# Nanobody variants against a HigA family antidote protein

The target is a bacterial HigA family addiction module antidote protein.

Target sequence: MPTRAKRTAPSRRQPTHPGAILRQDVLPALALSVTHAARDLRVTRQTLHRLLSESTSVTPDMAVRLGKFCGNGPELWMRMQAAYDLWKAERALQDQVRAIPNRARRRPRLLPGGLRGDKPTRRGVRAEAP

Starting nanobody (VHH), numbered sequentially rather than by an antibody scheme: QVQLVESGGGMVQPGGSLRLSCAASGFFIILVYMFWVRRAPGKGPEWVSTIDLIEGEIFYADSVKGRFTISRDNAKNTLYLQMNSLKPEDTALYYCLTETLYNGRTEIHWGQGTQVTVSS

All structures and binding outcomes described here are computational predictions, and none comes from an experiment.

## Y102I

The first variant places isoleucine at binder Tyr102, a CDR3 residue that rests on target Gly73. Predicted affinity is essentially unchanged, so the starting design remains the template, the best design so far and the basis for the next variant.

Ile102 only grazes target Gly71 and Asn72. The binder shifts, its Trp110 gaining a hydrogen bond to the backbone of target Glu128 while its Phe59 leaves target Ala5. These gains and losses may offset one another.

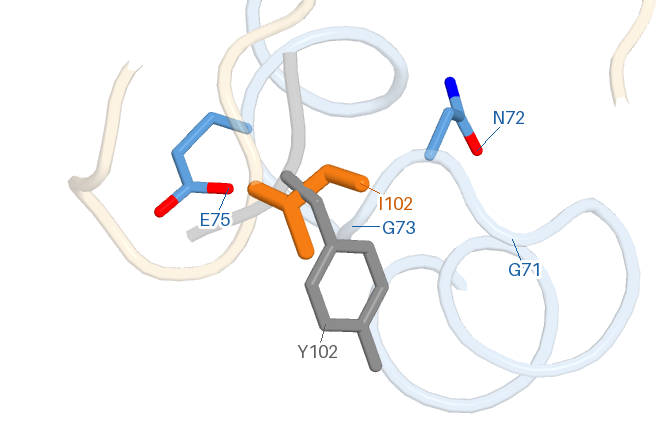
Y102I near target Gly71, Asn72, Gly73 and Glu75, with the old side chain in gray, the new one in orange and target residues in blue. Only one of the repeated predictions is pictured each time, with dashes for its possible hydrogen bonds; the text goes by what most predictions agree on, which may be fewer bonds.

## I54E

Binder Ile54, in CDR2, lies against target Ile21 and Met80. With glutamate in its place, the nanobody is predicted to bind more weakly, and the template is kept. No reliable pose emerges, but a likely cause is the cost of stripping water from a carboxylate beside two nonpolar side chains.

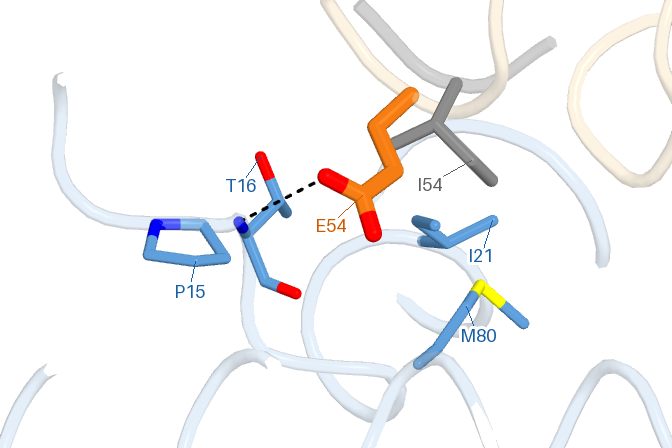
I54E with target Pro15, Thr16, Ile21 and Met80.

## L31T

Threonine replaces binder Leu31, a CDR1 residue nestled among target Cys70, Asn72, Leu76 and Trp77. Predicted affinity falls, and leucine stays. The variant cannot be placed on the target with confidence. Threonine is shorter, more polar and branched near the backbone, so it probably fills this largely hydrophobic site poorly.

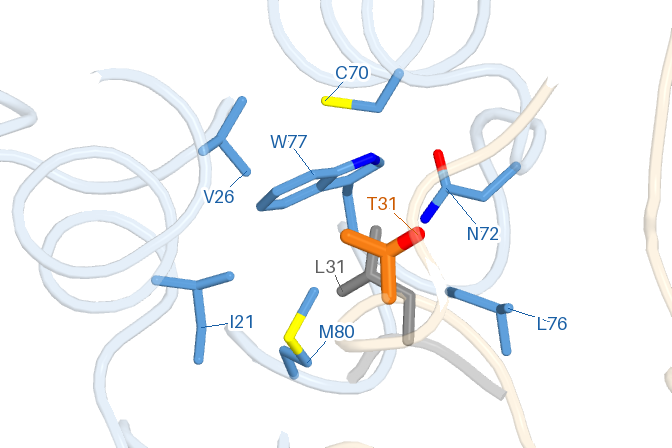
L31T with surrounding target residues, including Cys70, Asn72, Leu76 and Trp77.

## L31W and T106Y

This variant puts tryptophan at binder Leu31, against target Cys70, Asn72, Leu76 and Trp77, and tyrosine at CDR3 Thr106, which has no persistent target contact. The pair is predicted to destabilize the complex and is not retained.

The binding geometry is uncertain, and the two effects cannot be separated. An indole may be too large for the site, which, taken with L31T, would suggest that shape matters here as well as hydrophobicity.

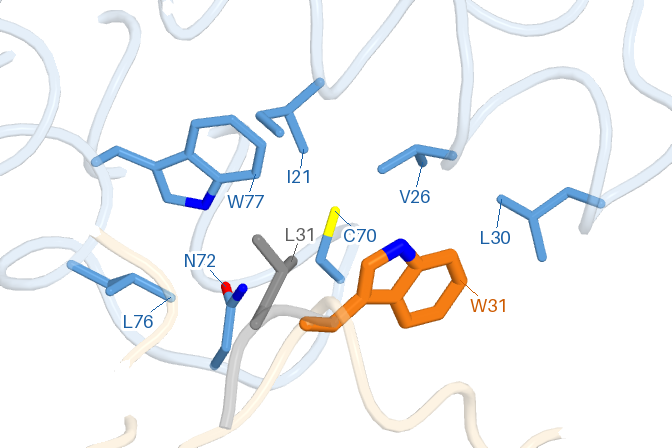
L31W among target Ile21, Val26, Leu30, Cys70, Asn72, Leu76 and Trp77.

## Y33P and D52N

Binder Tyr33 in CDR1, which leans on target Arg4, becomes proline, while Asp52 in CDR2, which brushes target Ala5, becomes asparagine. Predicted affinity rises sharply, and this variant becomes the template.

Neither new residue holds a steady contact with the target, so direct interactions do not explain the gain. Proline may restrain CDR1 in a favorable shape, and asparagine removes a negative charge near the interface, but neither mutation can be credited alone. In the new template, binder Leu53 lies against target Leu76, and framework Asn74 forms a hydrogen bond with target Asp25.

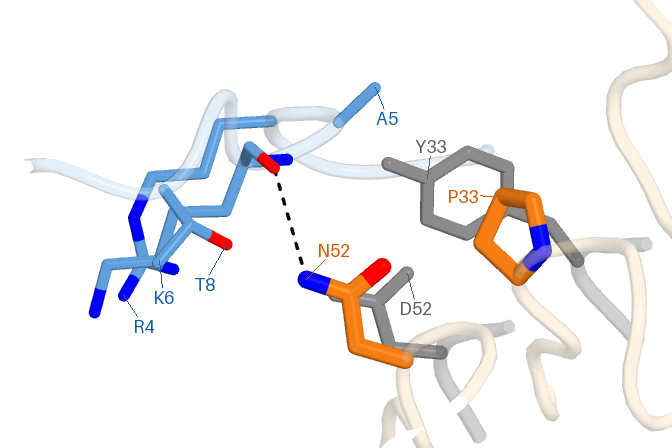
Y33P and D52N with target Arg4, Ala5, Lys6 and Thr8.

## I30Y

Binder Ile30 in CDR1, which contacts the helical target residues Ile21 and Asp25, is changed to tyrosine. The modelled interface deteriorates severely, and the mutation is dropped. There is no dependable pose to inspect, although the long, rigid aromatic side chain plausibly needs more room than this surface offers.

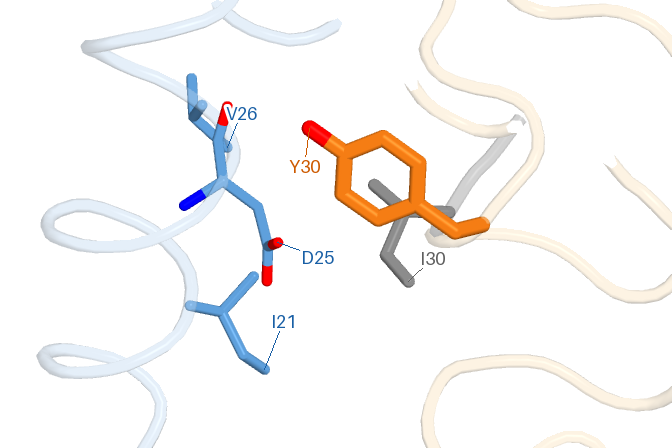
I30Y beside target Ile21, Asp25 and Val26.

## I54M and Y102H

In the template, binder Ile54 meets target Thr16, Ile21 and Met80, and binder Tyr102 covers target Asn72 and Gly73. Changing them to methionine and histidine, respectively, gives a variant predicted to bind far more weakly. Neither mutation is kept.

Met54 retains the same partners, whereas His102 has no stable contact. As the pose shifts, binder Leu31 reaches target Met80, but binder Phe28 and Leu53 lose target Ala29 and Leu76, respectively. The cost could come from methionine's flexibility, the missing tyrosine contact or both.

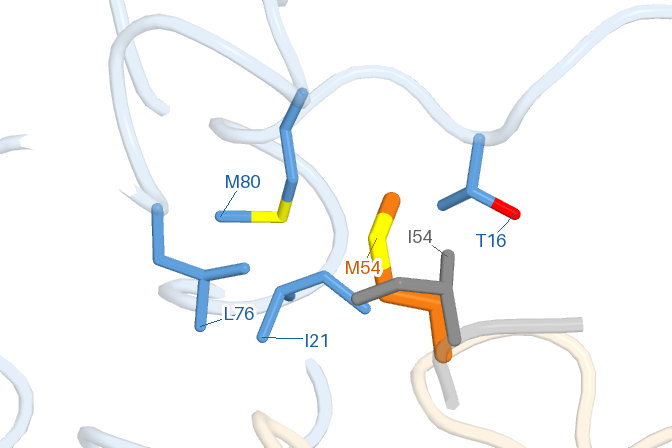
I54M with target Thr16, Ile21, Leu76 and Met80.

## F28I and F35S

Two CDR1 phenylalanines change together: Phe28, which spans target Val26, Ala29, Leu30 and Cys70, becomes isoleucine, and Phe35, which touches target Pro2, becomes serine. The modelled interface deteriorates, leaving the template as it is.

Ile28 keeps target Leu30 and Cys70 and forms a hydrogen bond from its backbone to target Asn72, but it no longer reaches Val26 or Ala29. Ser35 makes no lasting contact. Reduced nonpolar packing at either position could account for the result.

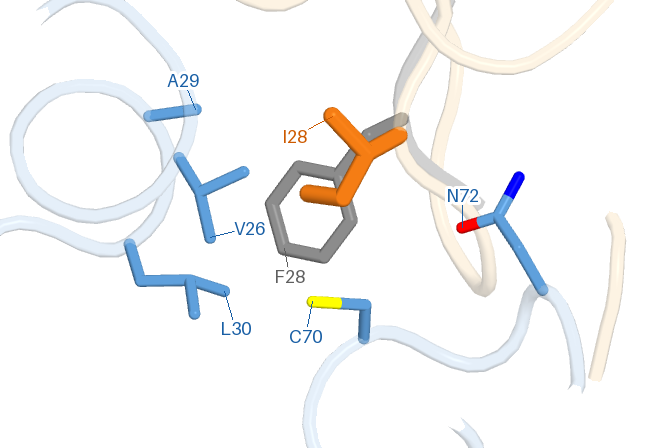
F28I with target Val26, Ala29, Leu30, Cys70 and Asn72.

## L31T and F35S

Threonine again replaces binder Leu31 in the site formed by target Cys70, Asn72, Leu76 and Trp77, now with serine replacing binder Phe35 beside target Pro2. Predicted affinity falls steeply, and both mutations are discarded.

The model settles on no trustworthy pose. Since L31T alone is unfavorable in the starting design, the loss of leucine probably contributes, but the change of template prevents assigning the larger drop to F35S.

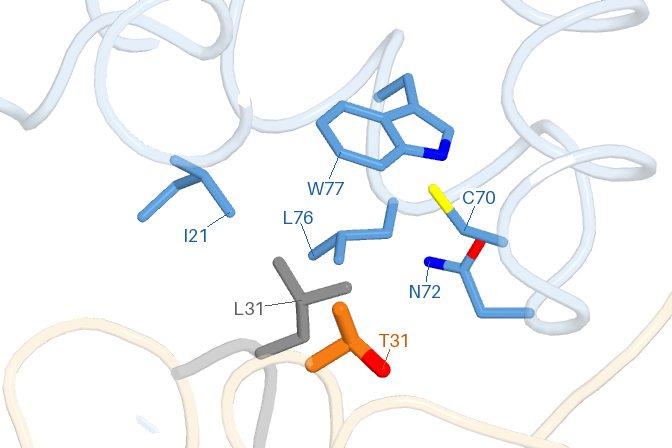
L31T with target Ile21, Cys70, Asn72, Leu76 and Trp77.

## F28T and E55R

Binder Phe28, over target Val26, Ala29, Leu30 and Cys70, becomes threonine. Arginine replaces CDR2 Glu55, which hydrogen-bonds to both the backbone and side chain of target Thr16. Together they are predicted to destabilize the complex greatly, and the template stands.

Thr28 trades nonpolar packing for hydrogen bonds to the backbone of target Cys70 and to target Asn72. Arg55 bonds to the backbone of target Gln14 instead of Thr16. In the altered pose, binder Leu101 gains target Glu75 and Arg79, while binder Ile30 and Leu53 leave target Ile21 and Leu76, and binder Asn74 loses its hydrogen bond to target Asp25. The new contacts apparently cannot make up for the lost packing and hydrogen bonds.

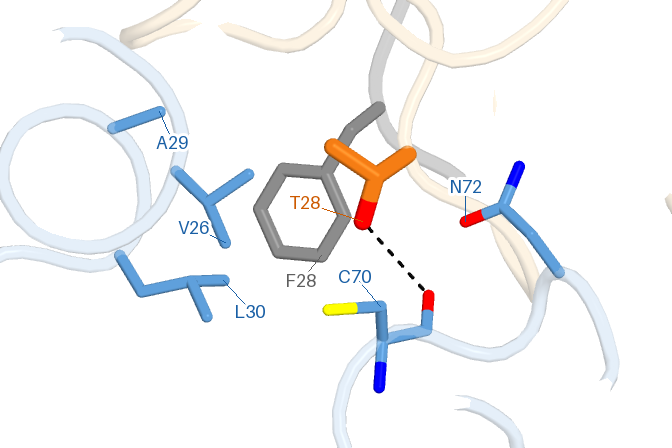
F28T near target Val26, Ala29, Leu30, Cys70 and Asn72.

## F28Y and E99K

This variant adds a hydroxyl to binder Phe28, on target Val26, Ala29, Leu30 and Cys70, and reverses the charge of CDR3 Glu99, which skims target Pro2 and Thr3. It is predicted to bind much more weakly and is set aside.

Tyr28 holds only target Leu30 and Cys70, and Lys99 has no regular partner. The binder moves, and its Gly104 backbone gains a hydrogen bond to target Glu75. The hydroxyl may suit the nonpolar patch poorly, and lysine may be disfavored near the target's basic N-terminal segment.

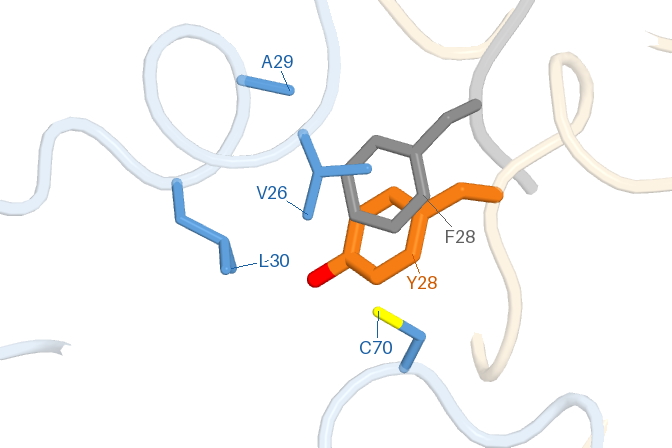
F28Y with target Val26, Ala29, Leu30 and Cys70.

## F28I

Isoleucine now replaces binder Phe28, the ring covering target Val26, Ala29, Leu30 and Cys70, with no accompanying mutation. Predicted affinity falls, so phenylalanine is retained.

As before, Ile28 contacts target Leu30 and Cys70 and hydrogen-bonds through its backbone to target Asn72. F28I is therefore unfavorable even without F35S, probably because the smaller side chain cannot extend to target Val26 and Ala29.

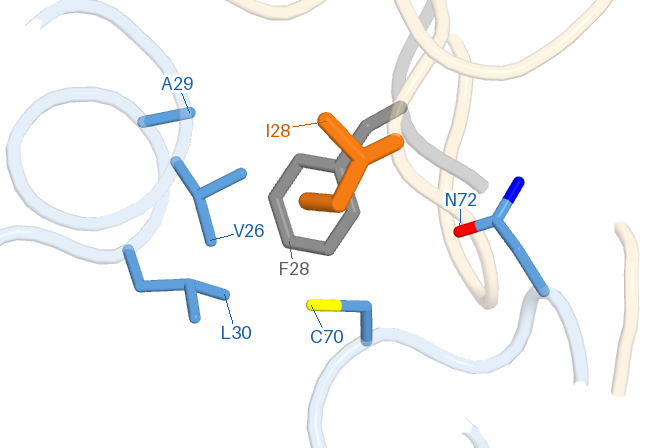
F28I beside target Val26, Ala29, Leu30, Cys70 and Asn72.

## L101H

Binder Leu101 in CDR3, in marginal contact with target Asn72 and Arg79, is changed to histidine. The variant is predicted to bind more tightly, and L101H joins Y33P and D52N in the template.

His101 has only a glancing contact with target Asn72, which leaves the gain unexplained. A more polar side chain may simply be better suited to a position where leucine finds little to pack against on the target.

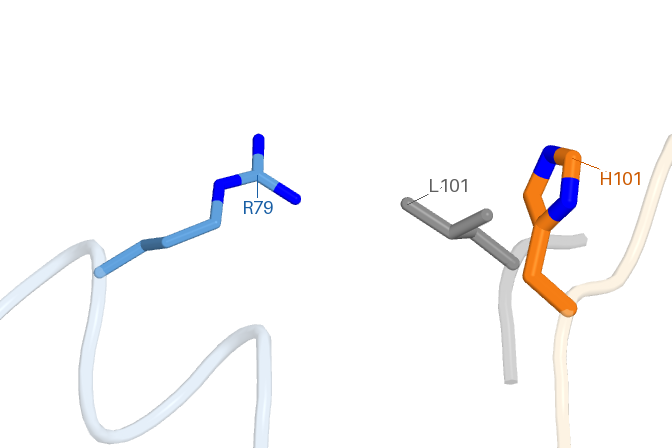
L101H with target Arg79.

## L31P and Y102H

Proline replaces binder Leu31, which sits among target Cys70, Asn72, Leu76 and Trp77. Histidine replaces binder Tyr102, which now lies along target Gly71, Asn72 and Gly73. The modelled interface deteriorates markedly, and neither mutation is carried forward.

No binding pose can be assigned reliably. Proline lacks leucine's reach and may distort CDR1, while histidine could loosen the contact with the target loop.

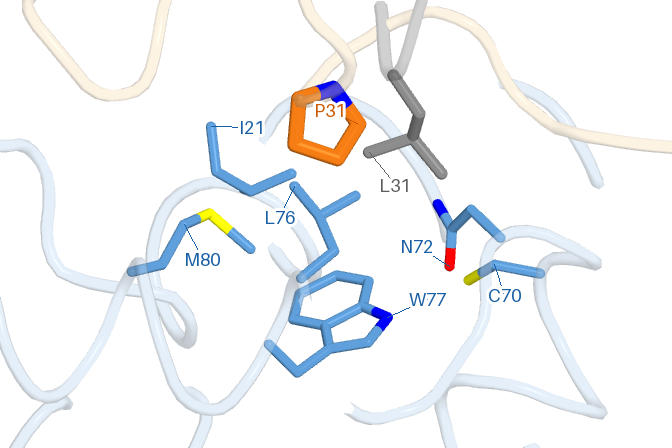
L31P with target Ile21, Cys70, Asn72, Leu76, Trp77 and Met80.

## L31P

Here proline is the only substitution, removing the binder leucine that contacts target Cys70, Asn72, Leu76 and Trp77. The mutation is predicted to destabilize the complex severely, and the template is unchanged.

The pose is again uncertain, but L31P evidently suffices for a large loss without Y102H. The threonine, tryptophan and proline variants are all consistent with a site that closely matches leucine in size and shape.

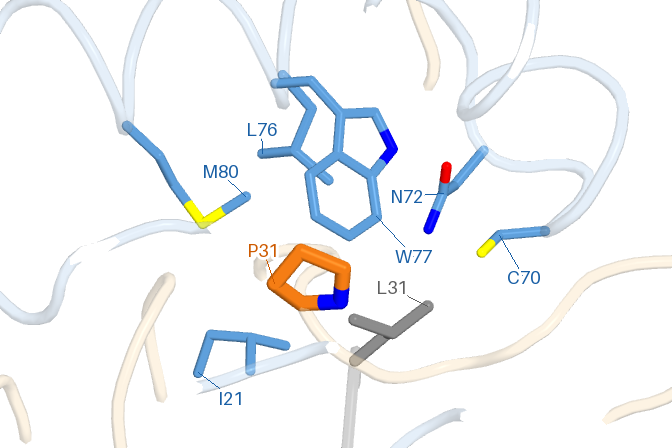
L31P amid target residues including Cys70, Asn72, Leu76 and Trp77.

## F28Y and F35Y

Tyrosine replaces both binder Phe28, on target Val26, Ala29, Leu30 and Cys70, and binder Phe35, which has no sustained target contact in this template. Predicted affinity falls by a wide margin, and the variant is not adopted.

The pose shifts, yet Tyr28 keeps phenylalanine's partners and Tyr35 merely brushes target Thr121, so the contacts offer little explanation. Both variants containing F28Y fare badly, which suggests a penalty for bringing a hydroxyl to this nonpolar patch.

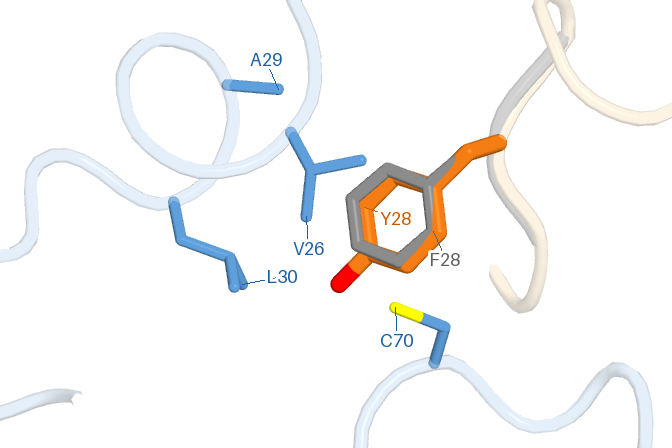
F28Y with target Val26, Ala29, Leu30 and Cys70, the old binder superimposed on the new pose.

## I30V and F35Y

Binder Ile30, against target Ile21 and Asp25, is shortened to valine, and binder Phe35, without a steady target partner, becomes tyrosine. The modelled interface improves, and both mutations enter the template.

Val30 keeps the same partners in a shifted pose, and Tyr35 forms no persistent contact. Valine may let CDR1 settle more comfortably, in keeping with the poor result for the bulkier I30Y, although neither mutation is tested alone. Tolerance of Tyr35 here also points to F28Y as the likelier liability in the preceding variant.

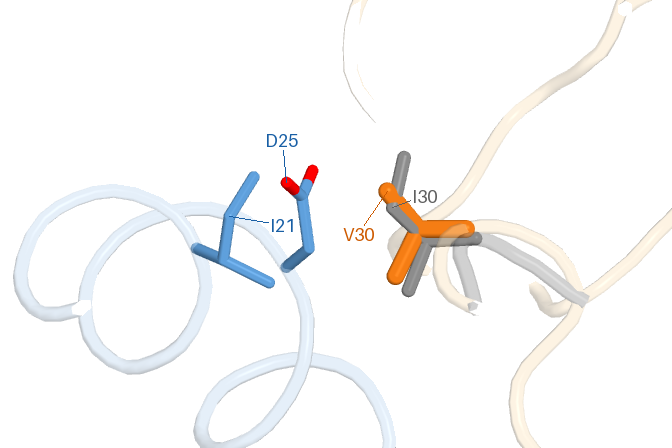
I30V beside target Ile21 and Asp25.

## F28W and Y35A

Binder Phe28, over target Val26, Ala29, Leu30 and Cys70, is enlarged to tryptophan, and binder Tyr35, which does not steadily engage the target, is cut back to alanine. The nanobody is predicted to bind more weakly, so the template is kept.

Trp28 preserves those contacts and adds a hydrogen bond to the backbone of target Cys70, while Ala35 remains unengaged. However, the pose changes and binder Leu31 loses target Cys70. The larger ring may displace this neighbor, or alanine may weaken the nanobody's own packing.

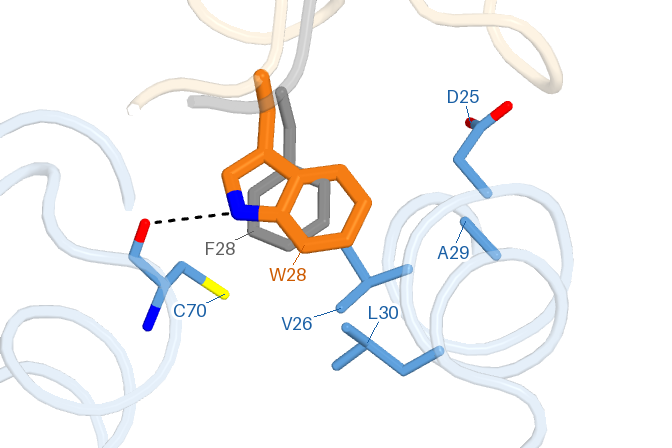
F28W with target Asp25, Val26, Ala29, Leu30 and Cys70.

## The design with I30V, Y33P, F35Y, D52N and L101H

The best design overall carries these five mutations. It is predicted to bind far more tightly than the starting nanobody, and its interface is modelled with confidence.

Final sequence: QVQLVESGGGMVQPGGSLRLSCAASGFFIVLVPMYWVRRAPGKGPEWVSTINLIEGEIFYADSVKGRFTISRDNAKNTLYLQMNSLKPEDTALYYCLTETHYNGRTEIHWGQGTQVTVSS

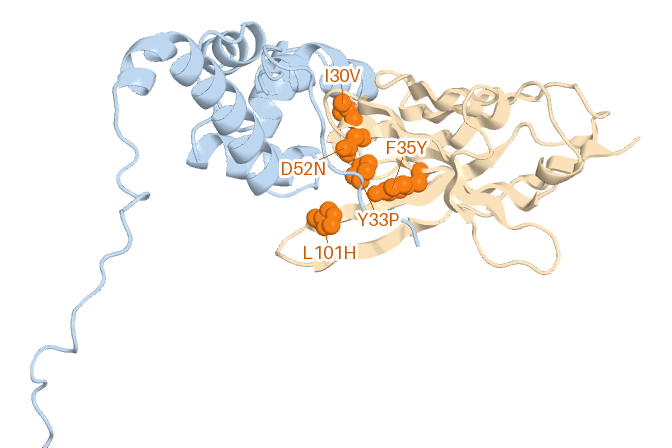
The whole final complex, with the target in pale blue, the binder in pale orange and side chains that differ from the start as orange spheres.

The predictions favor a binder that covers the target's hydrophobic helical surface with closely fitted nonpolar side chains. In CDR1, this means phenylalanine at position 28 across target Val26, Ala29, Leu30 and Cys70, a compact aliphatic residue such as valine at 30 against target Ile21 and Asp25, and leucine at 31 among target Cys70, Asn72, Leu76 and Trp77. In CDR2, Leu53 meets target Leu76, and isoleucine is preferred at 54 against target Thr16, Ile21 and Met80.

Around this core, binder Glu55 and Asn74 hydrogen-bond to target Thr16 and Asp25, respectively, and binder Glu57 rests on target Thr8. Binder Tyr102 lies on target Asn72 and Gly73, although isoleucine serves about as well in the starting design. The predictions also favor binder Pro33 together with Asn52, and His101, despite their scant contact with the target.

The changes to avoid, according to the models, are a negative charge at binder position 54, a bulky aromatic at 30 and the tested replacements for Leu31 or Phe28. At position 28, no variant that gains a hydrogen bond matches the predicted affinity of its phenylalanine template.